# Mutating an antibody against a BLUF domain-containing protein

The target is a BLUF domain-containing protein from Polynucleobacter: MYQLIYVSSAVMNFARPEFMELALHTGARNVKFGITGMLVFKDGSFMQVLEGNEEIIKTLYAKIEVDPRHTLVSVIHEGEISMREYGSWAMTYFNHDTEQYDHIAYPTQVL

The starting antibody Fv, numbered sequentially along each chain: VH: QITLKESGPTLVKPTQTLTLTCTFSGFSLSGSYFIASWIRQPPGKALEWLASILSNGNTAYNPSLKSRLTVTKDTSKNQVVLTMTNMDPVDTATYYCAREDYGEFDYWGQGTLVTVSS VL: DIQMTQSPSSLSTSVGDRVTITCRASQDVRNVLAWYQQKPGKAPKLLIYDNTILQSGVASRFSGSGSGTDFTFTISSLQPEDVATYFCQQYGKNPPTFGQGTKLEIK

Here is the predicted structure of the unmutated complex.
């Protein structure tokens, strides 16, 4: 089991509806490849935790690194882990209007 | 079924601006996450990526052509538009639009041949 | 830009034969490589992405292998409908770049 955590700066800000669409797309893909973790978006910044098969995670990170949605991509942690810290895929958005984090658990993990 | 179709002029004179439109069917660009791309293929040569546009409006351009390219979207018309300035005979190619899924292109239009000649 | 070099440039074999096409990148692209099939007058069709993952609806006789800079596309048993040009694409570094293609024919 492999874990990789990165941070990056979004090239353009995401409004809440646009982030929700990204969340749904990302969740569907991650379930397909057995990836768990989370994506956090706040104040133009991304943080993502990816857990799963090492080769799959490294291949996904290589694609993330060149993704035009963000820049200044930096790995802050990676390595083998004995068990998952995240049981499913989750998305988190900081809502400036309510000063609270909106959380989305991706429901397809229930199967 | 998702389909893409390119439309625009098939003949352009040198120095003119090319505008191509990609229309999506079977997939709504409104309220959906997407990455749409333009790729060209000169006769007998390799494909060349030109530009991409994301649902949030981010764009990416081939650095060798960046000064000549603009990509925009009109999600209400289900369209993505490429503009390429200062056309030259070497720009003669089949122009494709495609949907990108993390770098690979999973759906392609049929392509449109654009000839640049005086 | 990363140069993608395919070999052979053309290939003629018999139905039922194993077909192997190679693609070499000028720099390490890790596993971020795709294979396409293009028939004359048609748009490319994605067969394999992330080096080894078969696109939905693609026959299991197609496969990809390799890593880093050297990649192999294989048809385990050539069928008449496989006559086409095949090419690779790296998307591990910007800009994405394509191989020049391998034309596959049946004897």
């Amino acid at each position: 089991m492999y874990q990789l955590i990165y941070v990056s700066s979004a090239v353009m800000n995401f409004a809440r509806p646009e982030f929700m669409e990204l969340a749904l797309h990302t969740g569907a893909r991650n379930v397909k490849f057995g990836i768990t973790g989370m994506l956090v978006f706040k104040d133009g910044s991304f943080m993502q935790v990816l857990e799963g098969n090492e080769e799959i995670i490294k291949t996904l990170y290589a694609k993330i690194e060149v993704d035009p949605r963000h820049t200044l991509v930096s790995v802050i942690h990676e390595g083998e882990i004995s068990m998952r810290e995240y049981g499913s895929w989750a998305m988190t958005y900081f809502n400036h209007d309510t000063e609270q984090y909106d959380h989305i658990a991706y429901p397809t993990q229930v199967l | 079924q998702i389909t893409l179709k390119e439309s625009g002029p098939t003949l352009v004179k040198p120095t003119q601006t090319l505008t191509l439109t990609c229309t999506f069917s079977g997939f709504s660009l409104s309220g959906s996450y997407f990455i749409a791309s333009w790729i060209r293929q000169p006769p007998g040569k390799a494909l060349e990526w030109l530009a991409s546009i994301l649902s949030n409006g981010n764009t990416a351009y081939n650095p060798s052509l960046k000064s000549r390219l603009t990509v925009t979207k009109d999600t209400s018309k289900n369209q993505v538009v490429l503009t390429m300035t200062n056309m030259d005979p070497v720009d003669t190619a089949t122009y494709y639009c495609a949907r990108e899924d993390y770098g690979e292109f999973d759906y392609w239009g049929q392509g449109t041949l654009v000839t640049v000649s005086s | 830009d990363i140069q993608m070099t395919q070999s052979p440039s053309s290939l003629s074999t018999s139905v039922g034969d194993r077909v192997t096409i190679t693609c070499r990148a000028s720099q390490d692209v890790r596993n971020v490589l795709a294979w396409y099939q293009q028939k004359p007058g048609k748009a490319p069709k994605l067969l394999i992405y992330d080096n080894t993952i078969l696109q939905s609806g693609v026959a299991s006789r197609f496969s990809g292998s390799g890593s880093g800079t050297d990649f192999t596309f294989t048809i385990s048993s050539l069928q008449p409908e496989d006559v086409a040009t095949y090419f690779c694409q790296q998307y591990g570094k910007n800009p994405p770049t394509f191989g020049q293609g391998t034309k596959l024919e049946i004897k």

All structures and binding effects described here are computed, not measured.

## 1. VL Tyr91Gly and VL Asn94Arg

The predicted affinity of the VL Tyr91Gly and Asn94Arg variant comes out ahead of the starting sequence. In CDR-L3, Gly91 gives up the tyrosine's packing on target Lys63, while Arg94 still rests on target Val66 but loses a hydrogen bond to its backbone. VH Glu104 gains a salt bridge to Lys63, perhaps because removing the ring makes room. Neither mutation can take sole credit, and both enter the parent sequence.

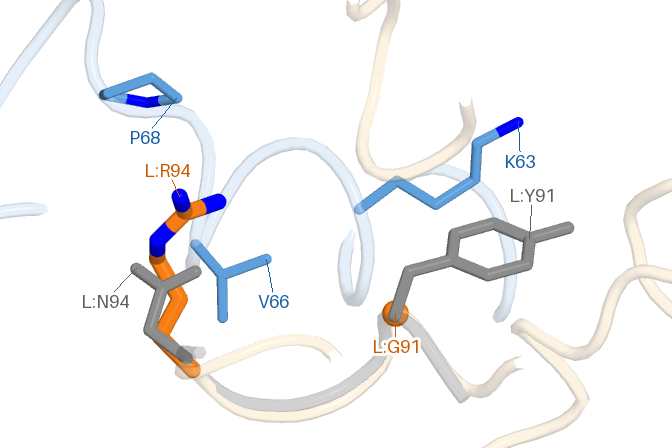
VL Tyr91Gly and Asn94Arg, with old side chains in gray, new ones in orange, and target Lys63, Val66 and Pro68 in blue. The close-ups each come from a single predicted structure, whose polar contacts are dashed; the description keeps to bonds found in a majority of the models.

## 2. VH Asn56Asp

Put simply, VH Asn56Asp is predicted to leave binding about as tight as before. This CDR-H2 residue trades a faint touch on target Met12 for contact with target Arg69, and VH Ala60 meets target Pro68. The new charge forms no salt bridge, and the parent sequence stays.

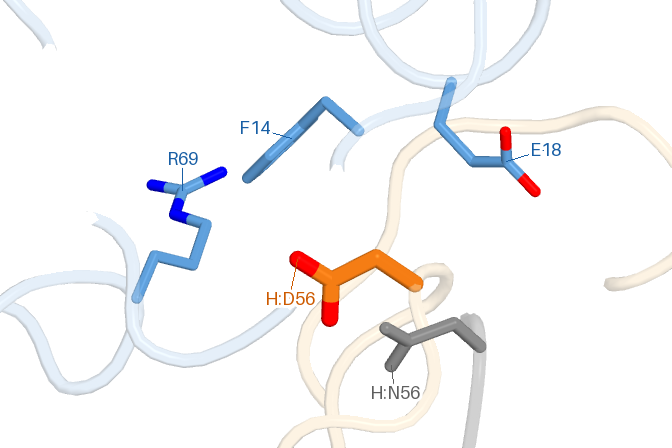
VH Asn56Asp near target Phe14, Glu18 and Arg69, with the old binder overlaid on the new pose.

## 3. VH Tyr102Glu and VL Arg30Met

With VH Tyr102Glu and VL Arg30Met, predicted binding drops sharply. In CDR-H3, Tyr102 lies against target Arg29, Leu60 and Lys63. Glutamate pairs with both positive residues but loses Leu60, and VH Asp101 loses its own bridge to Arg29. Met30 meanwhile gives up a salt bridge to target Glu65. Either mutation could be responsible, and neither is kept.

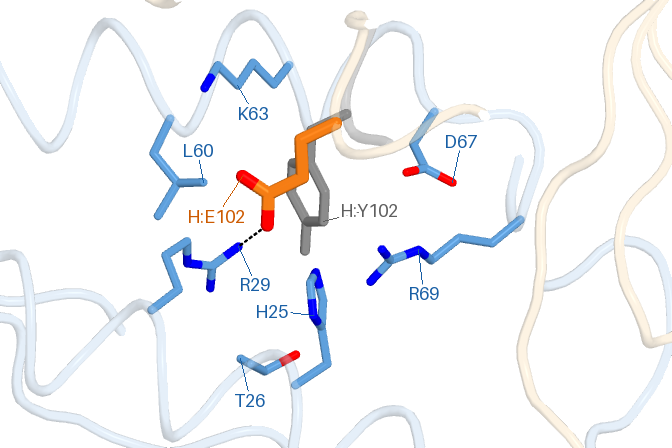
VH Tyr102Glu among target Arg29, Leu60 and Lys63.

## 4. VL Asp50Tyr

Modelled with the target, VL Asp50Tyr appears to be a far weaker binder. Asp50 in CDR-L2 sits against target Thr59 and Lys63 and forms a salt bridge with the lysine. The tyrosine cannot be placed reliably, but lost charge and added bulk are plausible causes. Asp50 stays.

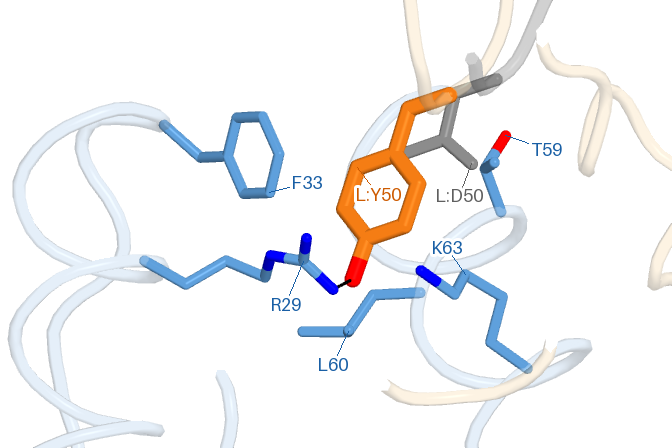
VL Asp50Tyr beside target Thr59 and Lys63.

## 5. VH Gly31Lys and VH Asn56Tyr

The computed affinity of VH Gly31Lys with Asn56Tyr falls behind the parent sequence. Lys31 only grazes target Glu21, as glycine does. Tyr56 spreads across target Met12, Phe14 and Glu18 and hydrogen-bonds to the Glu18 backbone. These added contacts do not explain the decline, and the pair is dropped.

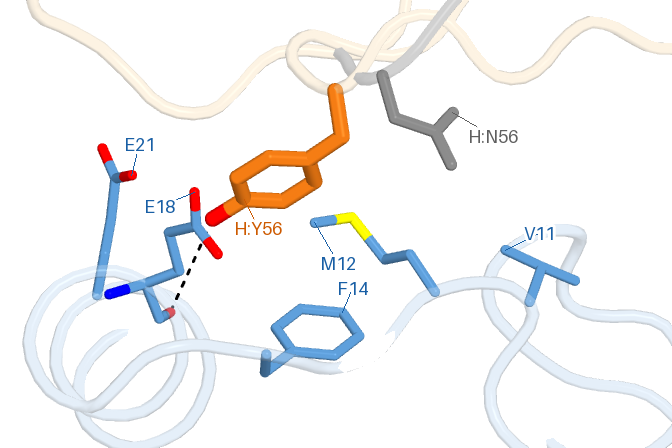
VH Asn56Tyr beside target Met12, Phe14 and Glu18.

## 6. VH Glu100Asp and VL Tyr49Phe

With VH Glu100Asp and VL Tyr49Phe, the antibody is expected to hold on much as before. Neither acid at VH 100 makes lasting contact with the target. At framework position VL 49, either ring leans on target Phe33, suggesting that the hydroxyl is dispensable. The parent sequence is unchanged.

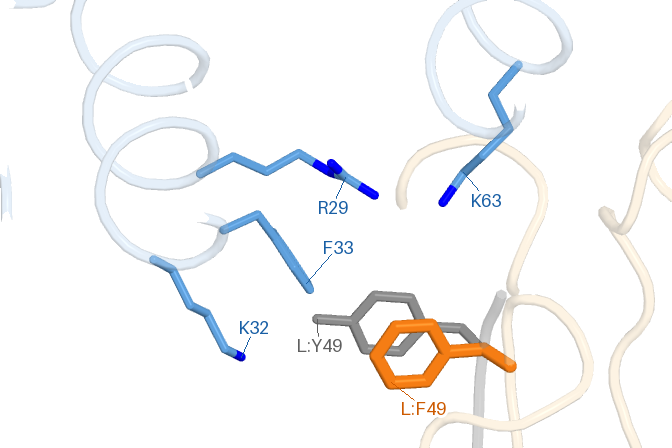
VL Tyr49Phe next to target Lys32 and Phe33.

## 7. VH Tyr102Asn

For VH Tyr102Asn, predicted binding goes down steeply. Asparagine still touches target Arg29 and Lys63, and its backbone hydrogen-bonds to the lysine, but it no longer reaches target Leu60. A small amide probably cannot replace the ring's broad surface, and Tyr102 stays.

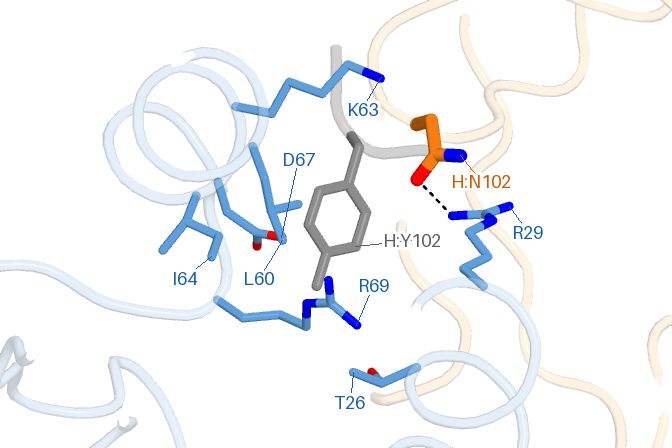
VH Tyr102Asn among target Arg29, Leu60 and Lys63.

## 8. VH Ser32Gly

The modelled VH Ser32Gly variant seems no different as a binder. In CDR-H1, serine's slight contact with target Glu21 becomes a hydrogen bond from the glycine backbone, while VH Tyr102 loses target Leu60. Gain and loss may cancel, and the mutation is not kept.

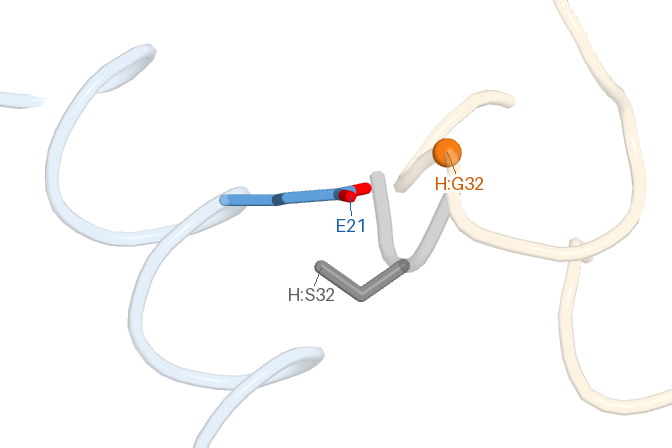
VH Ser32Gly near target Glu21, with the old binder overlaid on the new pose.

## 9. VH Ser32Arg and VH Glu104Tyr

The predicted affinity of VH Ser32Arg with Glu104Tyr comes out about even with the parent sequence. Arg32 gains a salt bridge to target Glu21, and VH Ser55 and Asn56 gain hydrogen bonds to target Glu18. Tyr104 touches target Lys63 but forfeits salt bridges to it and to target Arg29. This may be a balanced trade, and neither mutation is carried forward.

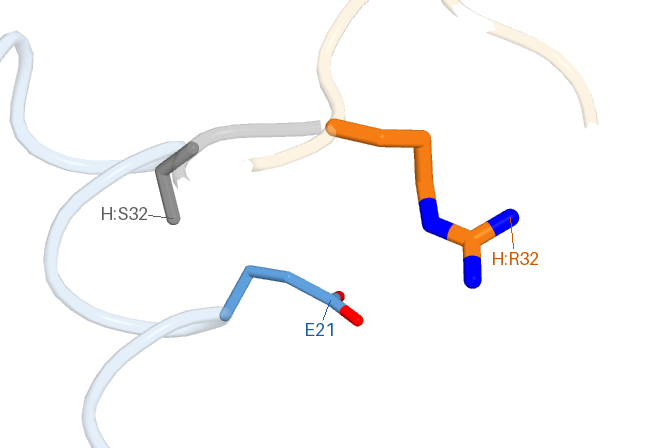
VH Ser32Arg near target Glu21, with the old binder overlaid on the new pose.

## 10. VL Arg94Asp

Put simply, VL Arg94Asp is predicted to loosen binding greatly. Arginine lies against target Val66, whereas the aspartate's position is too uncertain to interpret. Shorter reach or reversed charge could be the cause. Arg94 remains.

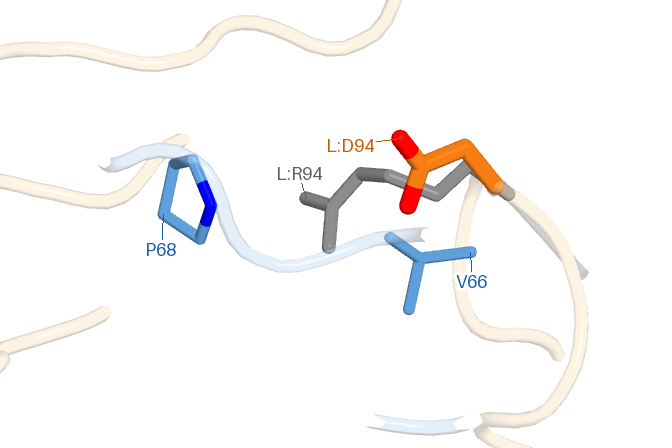
VL Arg94Asp near target Val66 and Pro68.

## 11. VL Arg30Glu

With VL Arg30Glu, computed binding goes down. This CDR-L1 residue keeps its contact with target Ala62 but loses the salt bridge to target Glu65. Placing one acid near another probably turns attraction into repulsion, and the mutation is dropped.

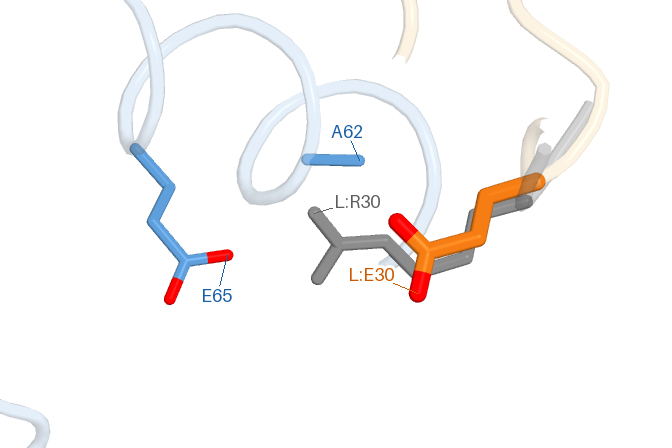
VL Arg30Glu beside target Ala62 and Glu65.

## 12. VL Arg94Phe

Modelled in the complex, VL Arg94Phe looks like a weaker binder. The ring settles on target Pro68 instead of Val66, and VH Leu54 loses its own contact with that proline. Phenylalanine may simply displace an existing interaction while abandoning another. Arg94 stays.

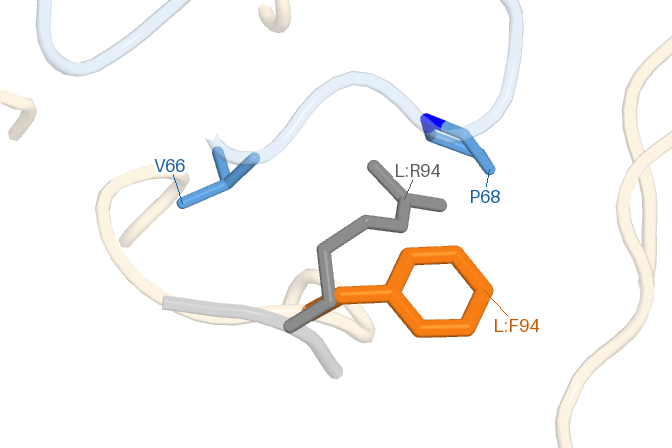
VL Arg94Phe near target Val66 and Pro68.

## 13. VL Arg30Lys

The predicted affinity of VL Arg30Lys comes out ahead of the parent sequence. Lysine preserves both the packing on target Ala62 and the salt bridge to target Glu65.

The contact changes lie elsewhere. VH Ser32 gains target Phe14 and a backbone hydrogen bond to target Arg69. VH Tyr33 swaps packing on target Glu21 for a backbone hydrogen bond, and VH Asp101 loses its bond to target His25. The shorter cation may let the antibody settle differently. Lys30 joins the parent sequence.

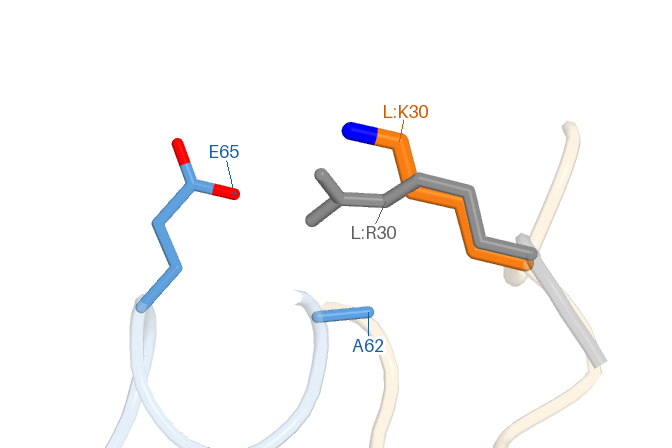
VL Arg30Lys beside target Ala62 and Glu65.

## 14. VH Leu54Ile

VH Leu54Ile is expected to leave the antibody's grip about the same. Isoleucine keeps target Pro68 and Arg69 and adds Met12, while VH Ser32 gains packing on target Glu18. This CDR-H2 site seems to accept either hydrophobic shape, and Leu54 is retained.

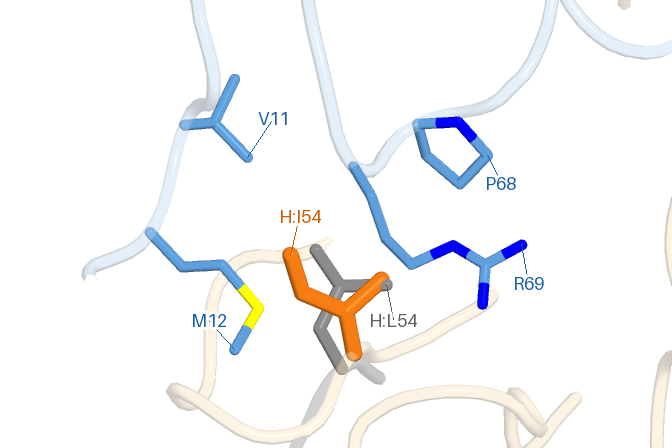
VH Leu54Ile among target Met12, Pro68 and Arg69.

## 15. VH Gly31Leu and VH Asn56Asp

With VH Gly31Leu and Asn56Asp, predicted binding falls a long way. Asp56 keeps target Met12, but Leu31 finds no stable partner, and neighbouring VH Ser32 loses target Phe14 and hydrogen bonds to target Glu18 and Glu21. Asn56Asp alone is neutral in an earlier parent sequence, so suspicion falls on Leu31 disturbing CDR-H1, though no variant isolates it. Both are dropped.

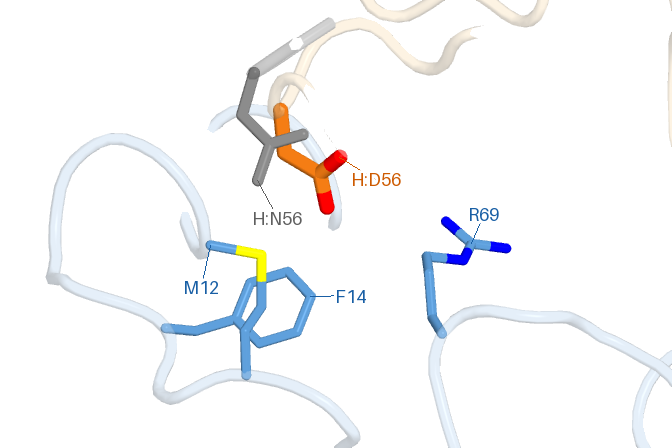
VH Asn56Asp near target Met12, Phe14 and Arg69, with the old binder overlaid on the new pose.

## 16. VH Ser55Ala and VL Asn31Lys

The modelled variant with VH Ser55Ala and VL Asn31Lys seems a weaker binder. Both sites firm up faint contacts: Ala55 rests on target Met12, and Lys31 forms a salt bridge with target Glu55. However, VH Ser32 loses target Phe14 and hydrogen bonds to target Glu21 and Arg69, which may outweigh the gains. Neither mutation is kept.

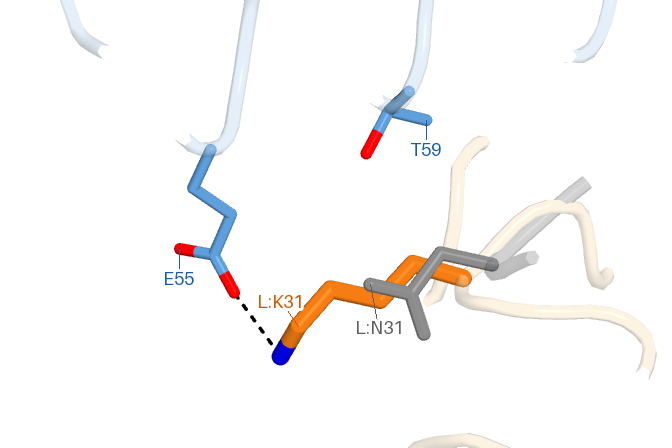
VL Asn31Lys beside target Glu55 and Thr59.

## 17. VH Tyr102Asn alongside VL Lys30

The computed affinity of VH Tyr102Asn, now set against the parent sequence carrying VL Lys30, comes out far behind. Here the tyrosine contacts target Arg29, Ile64 and Asp67, and the asparagine has no dependable placement. The ring appears important in both backgrounds, and it stays.

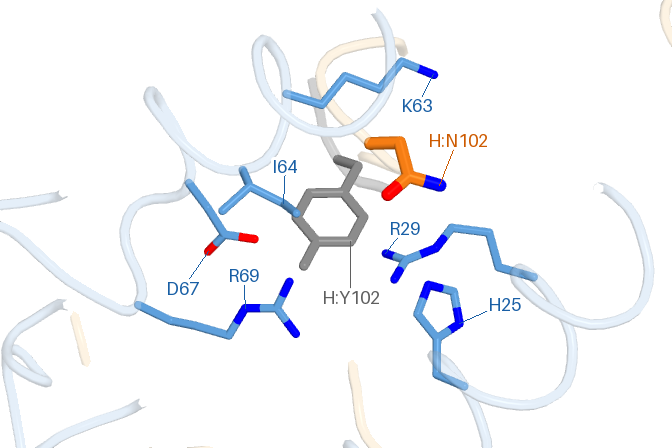
VH Tyr102Asn among target Arg29, Ile64 and Asp67.

## 18. VH Ser32Asn and VH Ser55Val

Together, VH Ser32Asn and Ser55Val are predicted to make the antibody stick less tightly. Val55 gains packing on target Met12. Asn32 still hydrogen-bonds to target Glu18 and Glu21 but lacks serine's contacts with target Phe14 and Arg69 and its side-chain bond to Glu21. VH Tyr33 also loses its bond to Glu21. The thinner network may explain the result, and the pair is dropped.

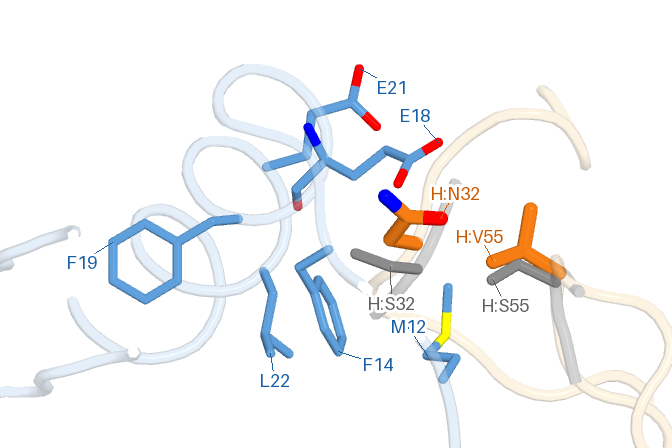
VH Ser32Asn and Ser55Val near target Met12, Phe14, Glu18 and Glu21.

## What this target wants from a binder

The best design carries VL Arg30Lys, Tyr91Gly and Asn94Arg: VH: QITLKESGPTLVKPTQTLTLTCTFSGFSLSGSYFIASWIRQPPGKALEWLASILSNGNTAYNPSLKSRLTVTKDTSKNQVVLTMTNMDPVDTATYYCAREDYGEFDYWGQGTLVTVSS VL: DIQMTQSPSSLSTSVGDRVTITCRASQDVKNVLAWYQQKPGKAPKLLIYDNTILQSGVASRFSGSGSGTDFTFTISSLQPEDVATYFCQQGGKRPPTFGQGTKLEIK

It is predicted to bind far better than the starting antibody, with moderate confidence in the modelled interface.

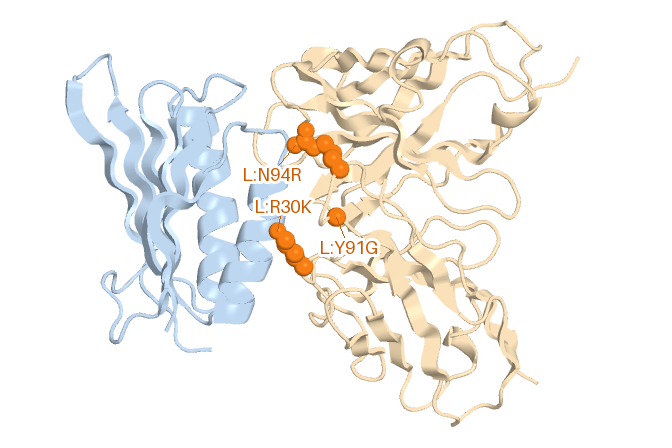
The final complex, with the target in pale blue, the binder in pale orange and side chains that differ from the start as orange spheres.

The predictions favor tyrosine at VH 102 against target Arg29, and aspartate at VL 50 to pair with target Lys63. VH Glu104 also bridges to that lysine, although it can be replaced when VH Ser32Arg comes along. Facing target Glu65, VL 30 does best with a positive charge, lysine ahead of arginine. Arginine at VL 94, against target Val66, is favored in combination with glycine at VL 91.

In CDR-H1, the models lean toward small residues at VH 31 and 32, which may preserve the hydrogen bonds around target Glu18, Glu21 and Arg69, though the evidence against larger ones comes from paired mutations. Either leucine or isoleucine suits VH 54 over target Pro68, and either tyrosine or phenylalanine appears to suit VL 49 beside target Phe33.

The predictions disfavor asparagine at VH 102, tyrosine at VL 50, acids at VL 30 or 94, and phenylalanine at VL 94. They also give little reward for a new contact that comes at the cost of established ones.